The surface this nanobody covers on RsfS, a bacterial ribosomal silencing factor, is a stretch of beta sheet bordered by helices and loops, with aromatic and aliphatic side chains lying among charged ones. Nothing here is measured at the bench: the structures and the effects on binding are all computed predictions.

The target's sequence: MDSRQATFAAANAAEAKKSLSTVVLDVRQVTLIADYFVIAGGDSTNQVRAIVDSVDEALSKLGYRQRSIEGKADGRWVLLDYGDIIVHVLHEKERNFYKLEQFWNNGLIVPKVEWERSE

The starting nanobody's sequence: QVQLQESGGGLVQPGGSLRLSCAASGFHILIYPMSWVRQAPGEGREWVSRIPTILGVTYYADSVKGRFTIARDNVKNTLYLLMDSLKSDDTAVYYCARDTSGPDDVDGPAYWGQGTQVTVSS

Predicted complex (target, then binder):
């Protein structure tokens, strides 16, 4: 499975748990460390953890293993490191604090129409 | 294993400048949110600055805005805190942390450096 299609599976897994706003970023032109970021958000720590579990299940089925997971117990900012794919799941408070949406106009965003699974 | 090593602290006069460094190993600093936290004598820990990832807005405590700058060197895998216009109130041990905690949980980070002492004294 190439990293782009696996990234889309992760983003759809977050959407399946009602992620507040799911963004896919193609970072290959910015760094050699990773290919894609997925940024998702929940309005409670329980929803954040549910999103994390959904994403990990989807990526595990595609043969991706976590190199690390950090922040899951707190459920405020959970980082899942799969190497080529980095997933950030943030509580709404932390997402608003870091103003992540202010970076969407630099051409890194993979448009939702490219990754969102239709019904 | 994750390791963080701070350096660059010292004694400086008011109005002076210092650059703190935090050499990271076991992970890439671009991927993880990183922060500087300080602790003055007899006080609790205080957030100084956070840089969330490649993207996102850097955060500075109101007490240091306009004077301190957080930066990364991806080649050296090193985080910096550039401190200008130092005041006696900036005297503290400064810690580097890999930090996925919330901004109001200053003790939350799982990985810390040993700290570097900054003393601002005339």
């Amino acid at each position: 499975m190439d990293s782009r299609q696996a990234t889309f599976a992760a983003a759809n897994a977050a959407e399946a748990k009602k992620s507040l706003s799911t963004v896919v970023l193609d970072v290959r032109q910015v760094t050699l460390i990773a290919d894609y970021f997925v940024i998702a958000g929940g309005d409670s720590t329980n929803q954040v953890r549910a999103i994390v579990d959904s994403v990990d299940e989807a990526l595990s089925k595609l043969g991706y293993r976590q190199r690390s997971i950090e922040g899951k117990a707190d459920g405020r900012w959970v980082l899942l490191d799969y190497g080529d794919i980095i997933v950030h799941v943030l509580h709404e408070k932390e997402r608003n604090f870091y103003k992540l949406e202010q970076f969407w106009n630099n051409g890194l965003i993979v448009p939702k129409v490219e990754w969102e699974r239709s019904e | 294993q994750v390791q963080l090593q701070e350096s660059g602290g010292g004694l400086v006069q008011p109005g002076g400048s210092l650059r703190l460094s935090c050499a990271a190993s076991g992970f890439h600093i671009l991927i993880y949110p990183m922060s500087w936290v300080r602790q003055a004598p007899g006080e609790g820990r205080e957030w100084v600055s956070r840089i969330p990832t490649i993207l996102g807005v850097t955060y500075y405590a109101d007490s240091v805005k306009g004077r301190f700058t957080i930066a990364r060197d991806n080649v050296k895998n090193t985080l910096y805190l550039l401190m200008d216009s130092l005041k006696s109130d900036d005297t503290a041990v400064y810690y580097c942390a890999r930090d996925t905690s919330g901004p109001d949980d200053v003790d939350g980070p799982a990985y810390w450096g040993q700290g570097t002492q900054v003393t601002v004294s005339s």

Residues are numbered sequentially along each chain, not by an antibody scheme. Each round edits the best design so far, which we call the parent.

## Round 1: I31M

In CDR1, the binder's I31 rests against target I33 and I86. Is I31M a predicted upgrade? No, a downgrade. The variant has no reliable pose, so we can only infer that compact, branched isoleucine suits this nonpolar spot better than flexible methionine.

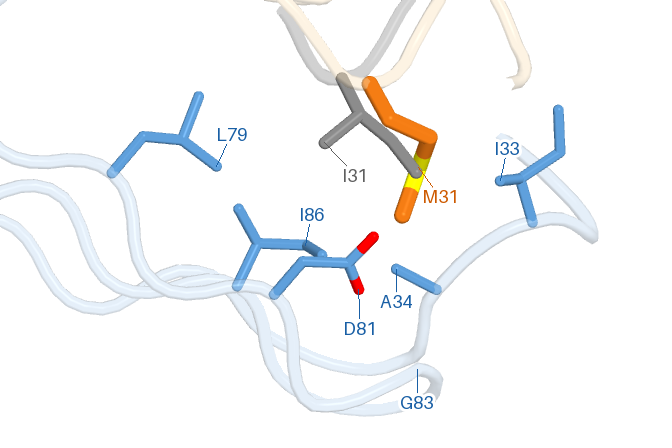
I31M, with the old side chain in gray, the new one in orange, and target residues including I33, L79 and I86 in blue. Only one of the repeated predictions is pictured each time, with dashes for its possible hydrogen bonds; the discussion ignores those that don't recur across predictions.

## Round 2: I54G

The binder's I54, in CDR2, lies against target T31 and F37. Should we expect tighter or looser binding after I54G? Looser, by the prediction. The model cannot place this variant with confidence. Glycine probably gives up hydrophobic contact and makes the loop floppier.

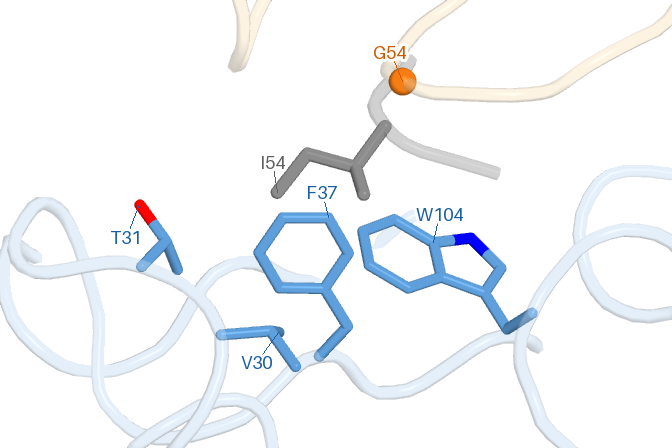
I54G beside target V30, T31, F37 and W104.

## Round 3: G56R

Nearby, the binder's G56 just grazes target F103. With G56R, would the modelled binder hold on more firmly? No, about as firmly as before, so the parent stays. Arginine finds no lasting partner, which may be why its bulk and charge matter so little.

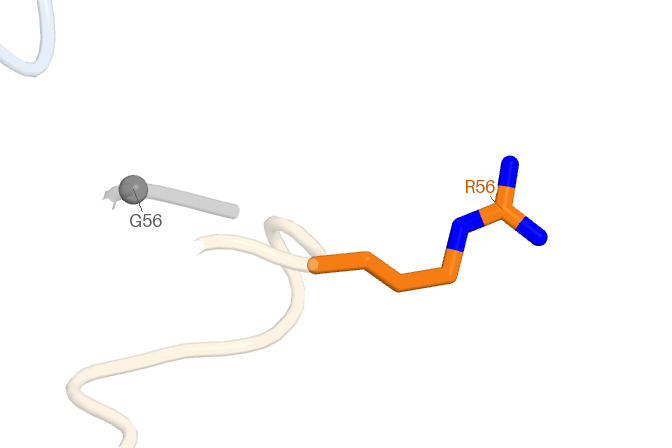
G56R, with the old binder laid onto the new pose and no target residue close enough to draw.

## Round 4: A110K

In CDR3, A110 only brushes target E70. Does A110K improve predicted binding? No, it's roughly neutral, and we keep alanine. Lysine makes no steady contact with the target: an opposite charge nearby does not guarantee a salt bridge.

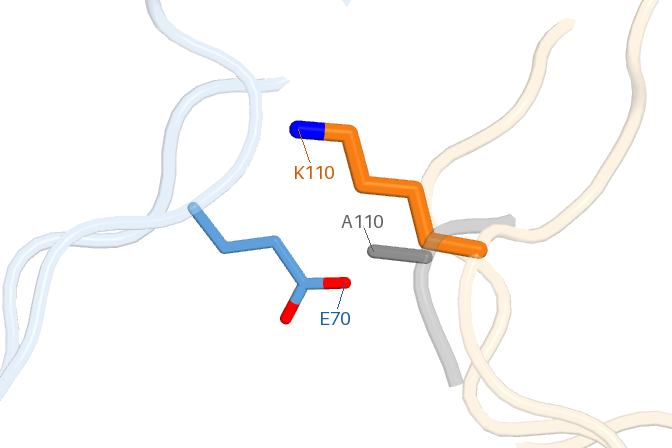
A110K and target E70.

## Round 5: I31F

Return to the binder's I31, against target I33 and I86. Is I31F predicted to be deleterious to binding? Yes, deleterious. No trustworthy pose emerges, but with methionine also losing, shape seems to matter here beyond hydrophobicity alone.

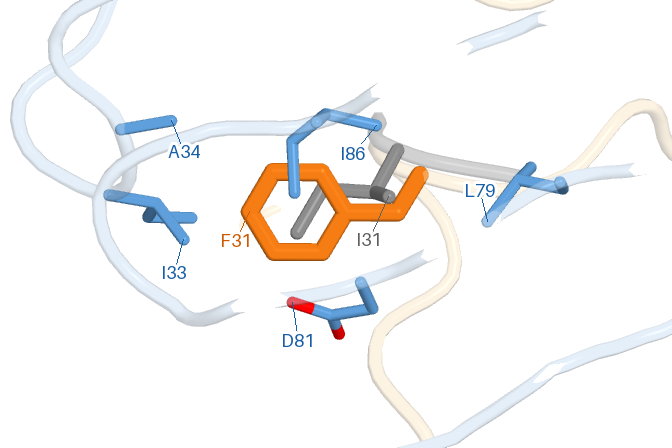
I31F among target I33, L79, D81 and I86.

## Round 6: Y32H, T100K, D104E

The binder's Y32 hydrogen-bonds to target S68 and D81 and touches L79. Its T100 meets target E70 and W77, and its D104 forms a salt bridge with target R76, close to the like-charged E94. Is the Y32H, T100K, D104E variant a poorer predicted binder than the parent? Yes, a poorer binder. Its pose is uncertain. Histidine may fall short of tyrosine's partners, but we cannot single out any edit.

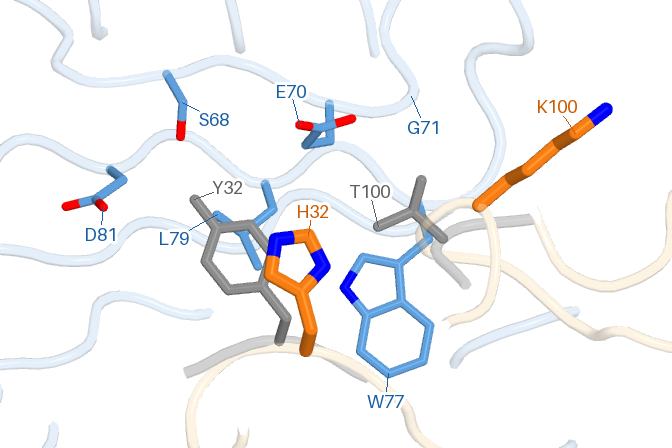
Y32H and T100K near target S68, E70, W77 and D81.

## Round 7: Y32W, P52M, T53R

Binder Y32 contacts target S68, L79 and D81. In CDR2, P52 sits on target W77 and Y98, and the binder's T53 also meets W77. Are Y32W, P52M and T53R together a predicted upgrade? No, a downgrade. All three add bulk, so crowding is plausible, though there is no dependable pose to check.

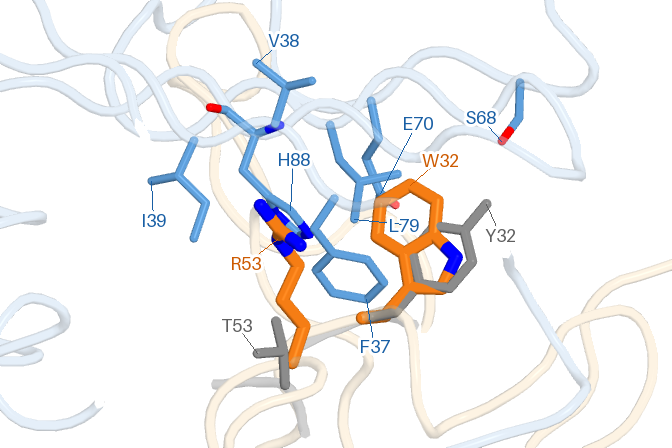
T53R and Y32W, laid onto the parent's pose, near target F37, S68, E70, L79 and H88.

## Round 8: I54L

The binder's I54 still leans on target T31 and F37. Tighter or looser predicted binding after I54L? Neither, really, and isoleucine stays. Leucine keeps target F37 and trades T31 for V27. Set beside glycine, this suggests that the site needs aliphatic bulk but tolerates different branching.

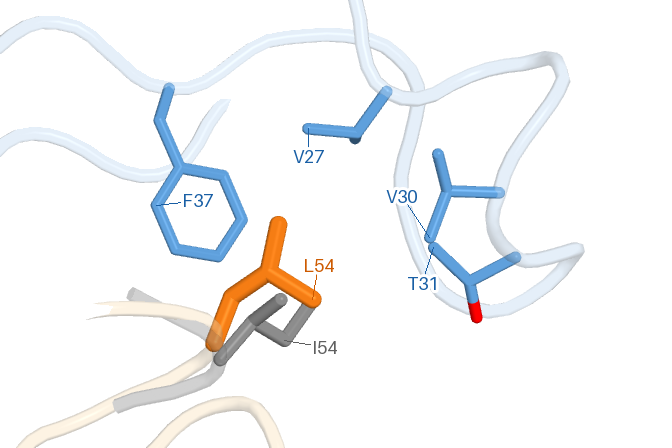
I54L beside target V27, V30, T31 and F37.

## Round 9: R98G

In CDR3, R98 forms a salt bridge with target E70. Would R98G give the binder a firmer computed hold? No, a less firm one. The variant cannot be placed reliably. Glycine cannot pair with glutamate, so the missing bridge is a likely cause, perhaps along with a slacker loop.

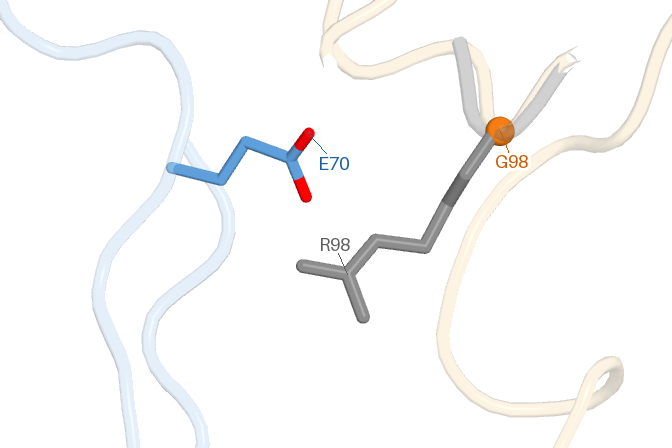
R98G, laid onto the parent's pose, with target E70.

## Round 10: T100M

T100, also in CDR3, lies over E70 and W77 in the target's sheet. Does T100M improve predicted binding? Yes, and this becomes the parent.

Methionine keeps both neighbours, and its longer nonpolar chain probably covers the tryptophan better. Elsewhere, the backbones of binder I31 and S101 gain hydrogen bonds to target H88 and Y98, respectively. Binder D104 gains a salt bridge to target K93, while binder Y32 loses its bond to target D81. Some of the benefit may come from this wider resettling.

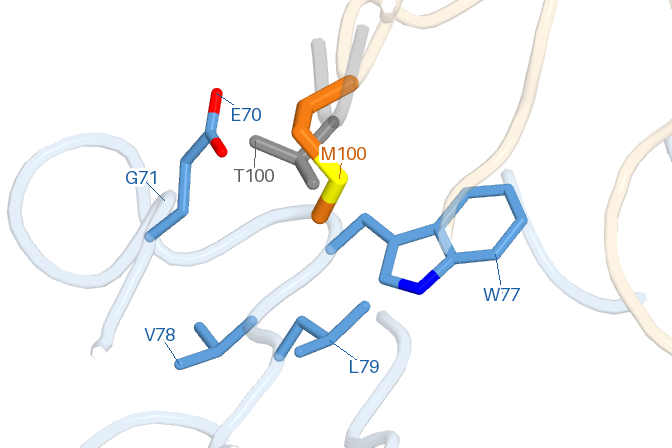
T100M over target E70, W77, V78 and L79.

## Round 11: P52I

In this parent, CDR2's P52 rests on target Y98. Is P52I predicted to be deleterious? No, it is advantageous, and we carry it forward.

Isoleucine itself only skims target W77 and L100. Binder Y59 now meets target Y98 and hydrogen-bonds to its backbone, binder V57 shifts from target K99 to F103, and binder L55 loses its packing against target L25 and F103. Isoleucine's own contacts don't explain the gain, though a repositioned loop might.

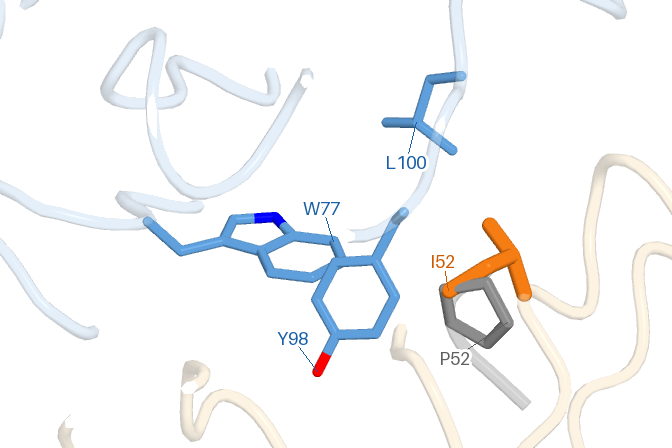
P52I near target W77, Y98 and L100.

## Round 12: P103I

CDR3's P103 sits against E94 and F97 on a target helix. Is the P103I variant expected to bind more poorly than the parent? No, it comes out equivalent, and the parent stands. Isoleucine keeps those neighbours, reaches target Y98, and has a backbone NH, which proline lacks. Its backbone now bonds to target E94, but binder S101 loses its bond to target Y98, perhaps cancelling the benefit.

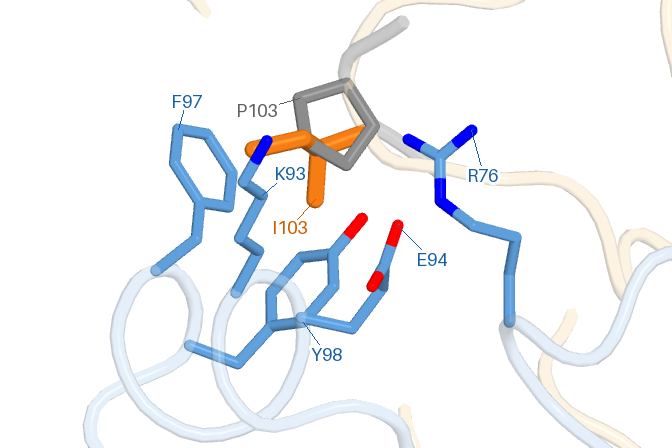
P103I against target E94, F97 and Y98.

## Round 13: L55D

CDR2's L55 now makes only glancing contact with target L25, L100 and N106. Is L55D a predicted upgrade? No, a downgrade. Aspartate touches target N105 and hydrogen-bonds to its backbone, while binder I31 loses target L79. The new bond probably cannot repay the cost of bringing a charge near those leucines.

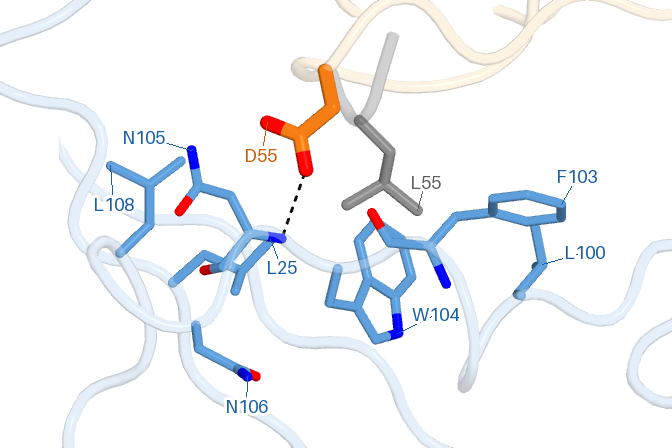
L55D among target L25, L100, N105 and N106.

## Round 14: M100H

The binder's M100 spans target E70, W77 and L79. Tighter or looser modelled binding after M100H? Much looser. Histidine keeps target E70 and W77, even bonding to the W77 backbone, but loses L79. Binder I31 also lets go of target L79 and H88, and binder P103 of target E94. A rigid polar ring seems a poor substitute for a pliable nonpolar chain here.

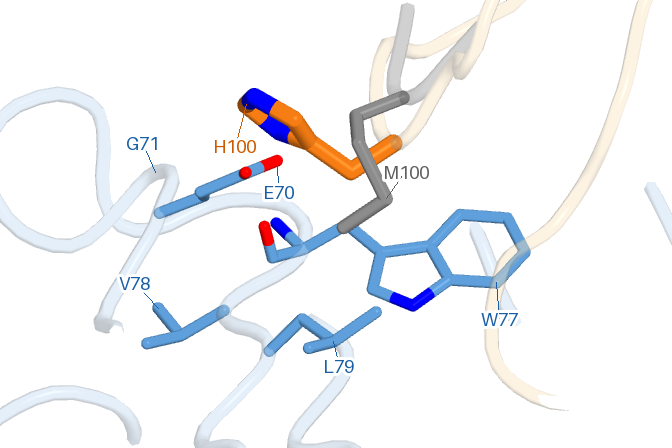
M100H over target E70, W77 and L79.

## Round 15: I31Y, P33S, V57P

Binder I31 touches target I33, L79 and I86, with a backbone bond to H88. Binder P33 rests on target W77, and binder V57 on target F103. With I31Y, P33S and V57P, would the modelled binder hold on more firmly? No, far less firmly.

Tyrosine loses target L79 but adds A34, F37, D81 and a bond to the I33 backbone. The other edited positions keep their partners, and binder I52 gains target Y98. These contacts don't explain the loss. Tyrosine is suspect, given the earlier edits at 31, but moving prolines could also disturb the loops.

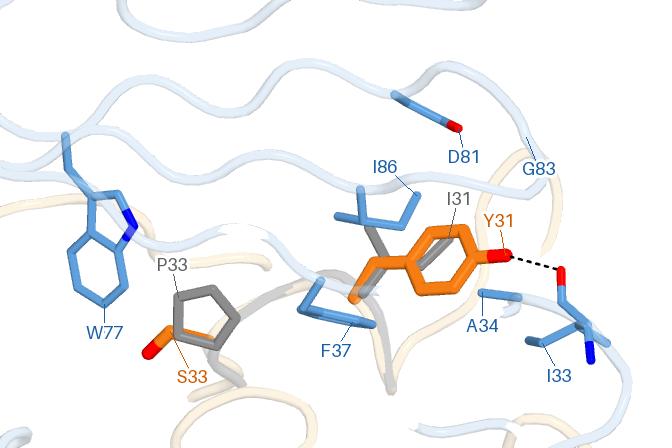
I31Y and P33S with target I33, F37, W77, D81 and I86.

## Round 16: I52P, P103I, Y111A

Binder I52 skims target W77 and L100, binder P103 sits on target E94 and F97, and CDR3's Y111 grazes target E70. Do I52P, P103I and Y111A together improve predicted binding? Yes, and we have a new parent.

The restored P52 lies on target W77 and Y98. Binder I103 meets target K93, E94 and F97, with a backbone bond to E94, while binder A111 has no steady partner. Binder I31 trades target L79 for F37, binder Y32 and T53 gain target E70 and H88 respectively, and binder Y59 releases target Y98. P103I alone is neutral, I52P undoes an earlier gain, and Y111A is untested alone, so the credit belongs to the combination.

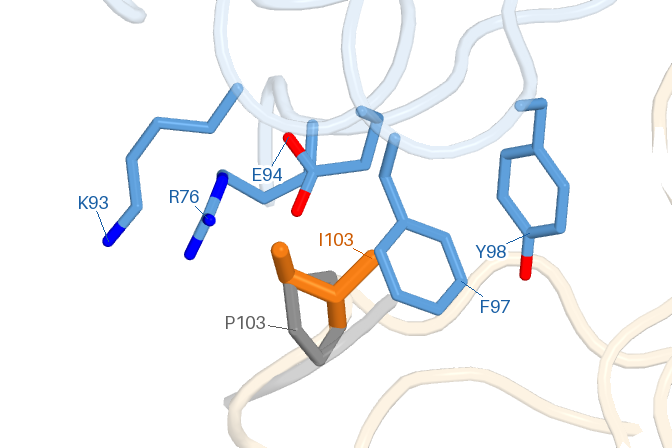
P103I beside target K93, E94 and F97.

## Round 17: I103S

Binder I103 lies along target K93, E94 and F97, its backbone bonded to E94. Is I103S predicted to be deleterious? No, it is neutral, and we keep isoleucine. Serine retains the backbone bond and target F97, and adds a side-chain hydrogen bond to E94, which may offset the lost packing.

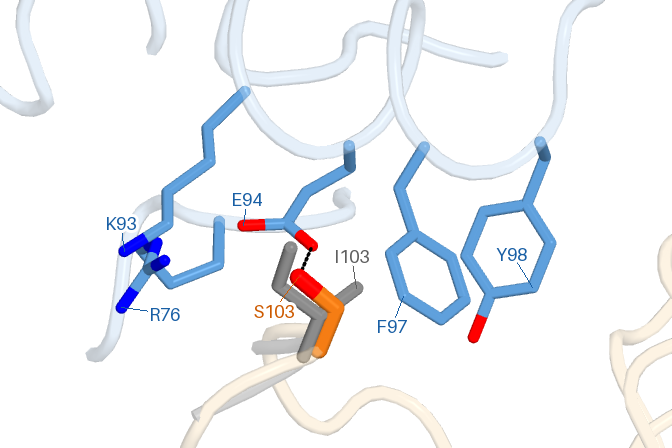
I103S beside target K93, E94 and F97.

## Round 18: G102F

CDR3's G102 lightly touches target D74, R76 and E94. Is the G102F variant a poorer predicted binder than the parent? Yes, far poorer. The ring presses on target R76 and E94. Binder I103 loses target K93 and its backbone bond to E94, and binder R98 loses its packing against target E70. A bulky nonpolar group among these charges probably displaces the loop, which may also need glycine's flexibility.

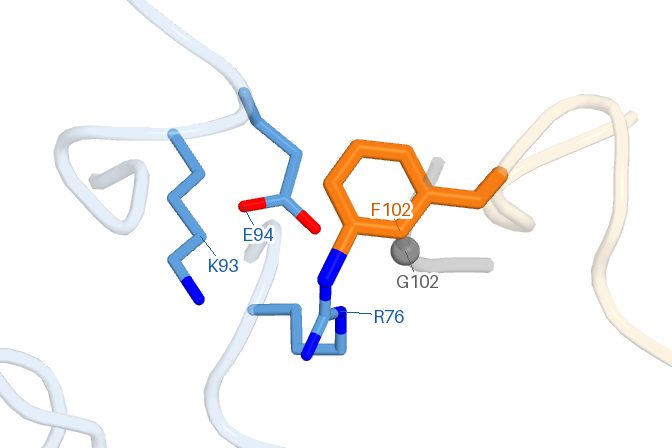
G102F near target R76, K93 and E94.

## What the predictions favor

The best design overall carries T100M, P103I and Y111A, with proline back at 52. It is predicted to bind far better than the start, with moderate confidence in its modelled interface.

Its sequence: QVQLQESGGGLVQPGGSLRLSCAASGFHILIYPMSWVRQAPGEGREWVSRIPTILGVTYYADSVKGRFTIARDNVKNTLYLLMDSLKSDDTAVYYCARDMSGIDDVDGPAAWGQGTQVTVSS

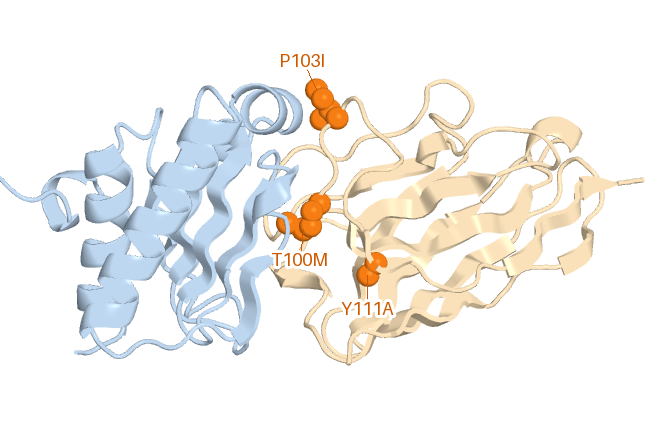
The final complex, with the target in pale blue, the binder in pale orange, and the side chains changed from the start as orange spheres.

So what does RsfS want from a binder? The predictions favor well-fitted nonpolar side chains on its sheet: methionine at binder position 100 over target W77 and L79, isoleucine at 31 against target F37 and I86, and isoleucine or leucine at 54 on target F37. They favor keeping binder R98 paired with target E70. The best design also retains binder Y32 bonded to target S68 and binder D104 paired with target R76 and K93, though neither is tested alone.

Other binder positions allow more freedom. Position 103 accepts proline, isoleucine or serine, 52 takes proline or isoleucine depending on context, and positive charges at 56 or 110 change little. The predictions argue against longer or aromatic side chains at 31, glycine at 54 or 98, aspartate at 55, histidine at 100 and a bulky ring at 102, even where such an edit brings a new contact.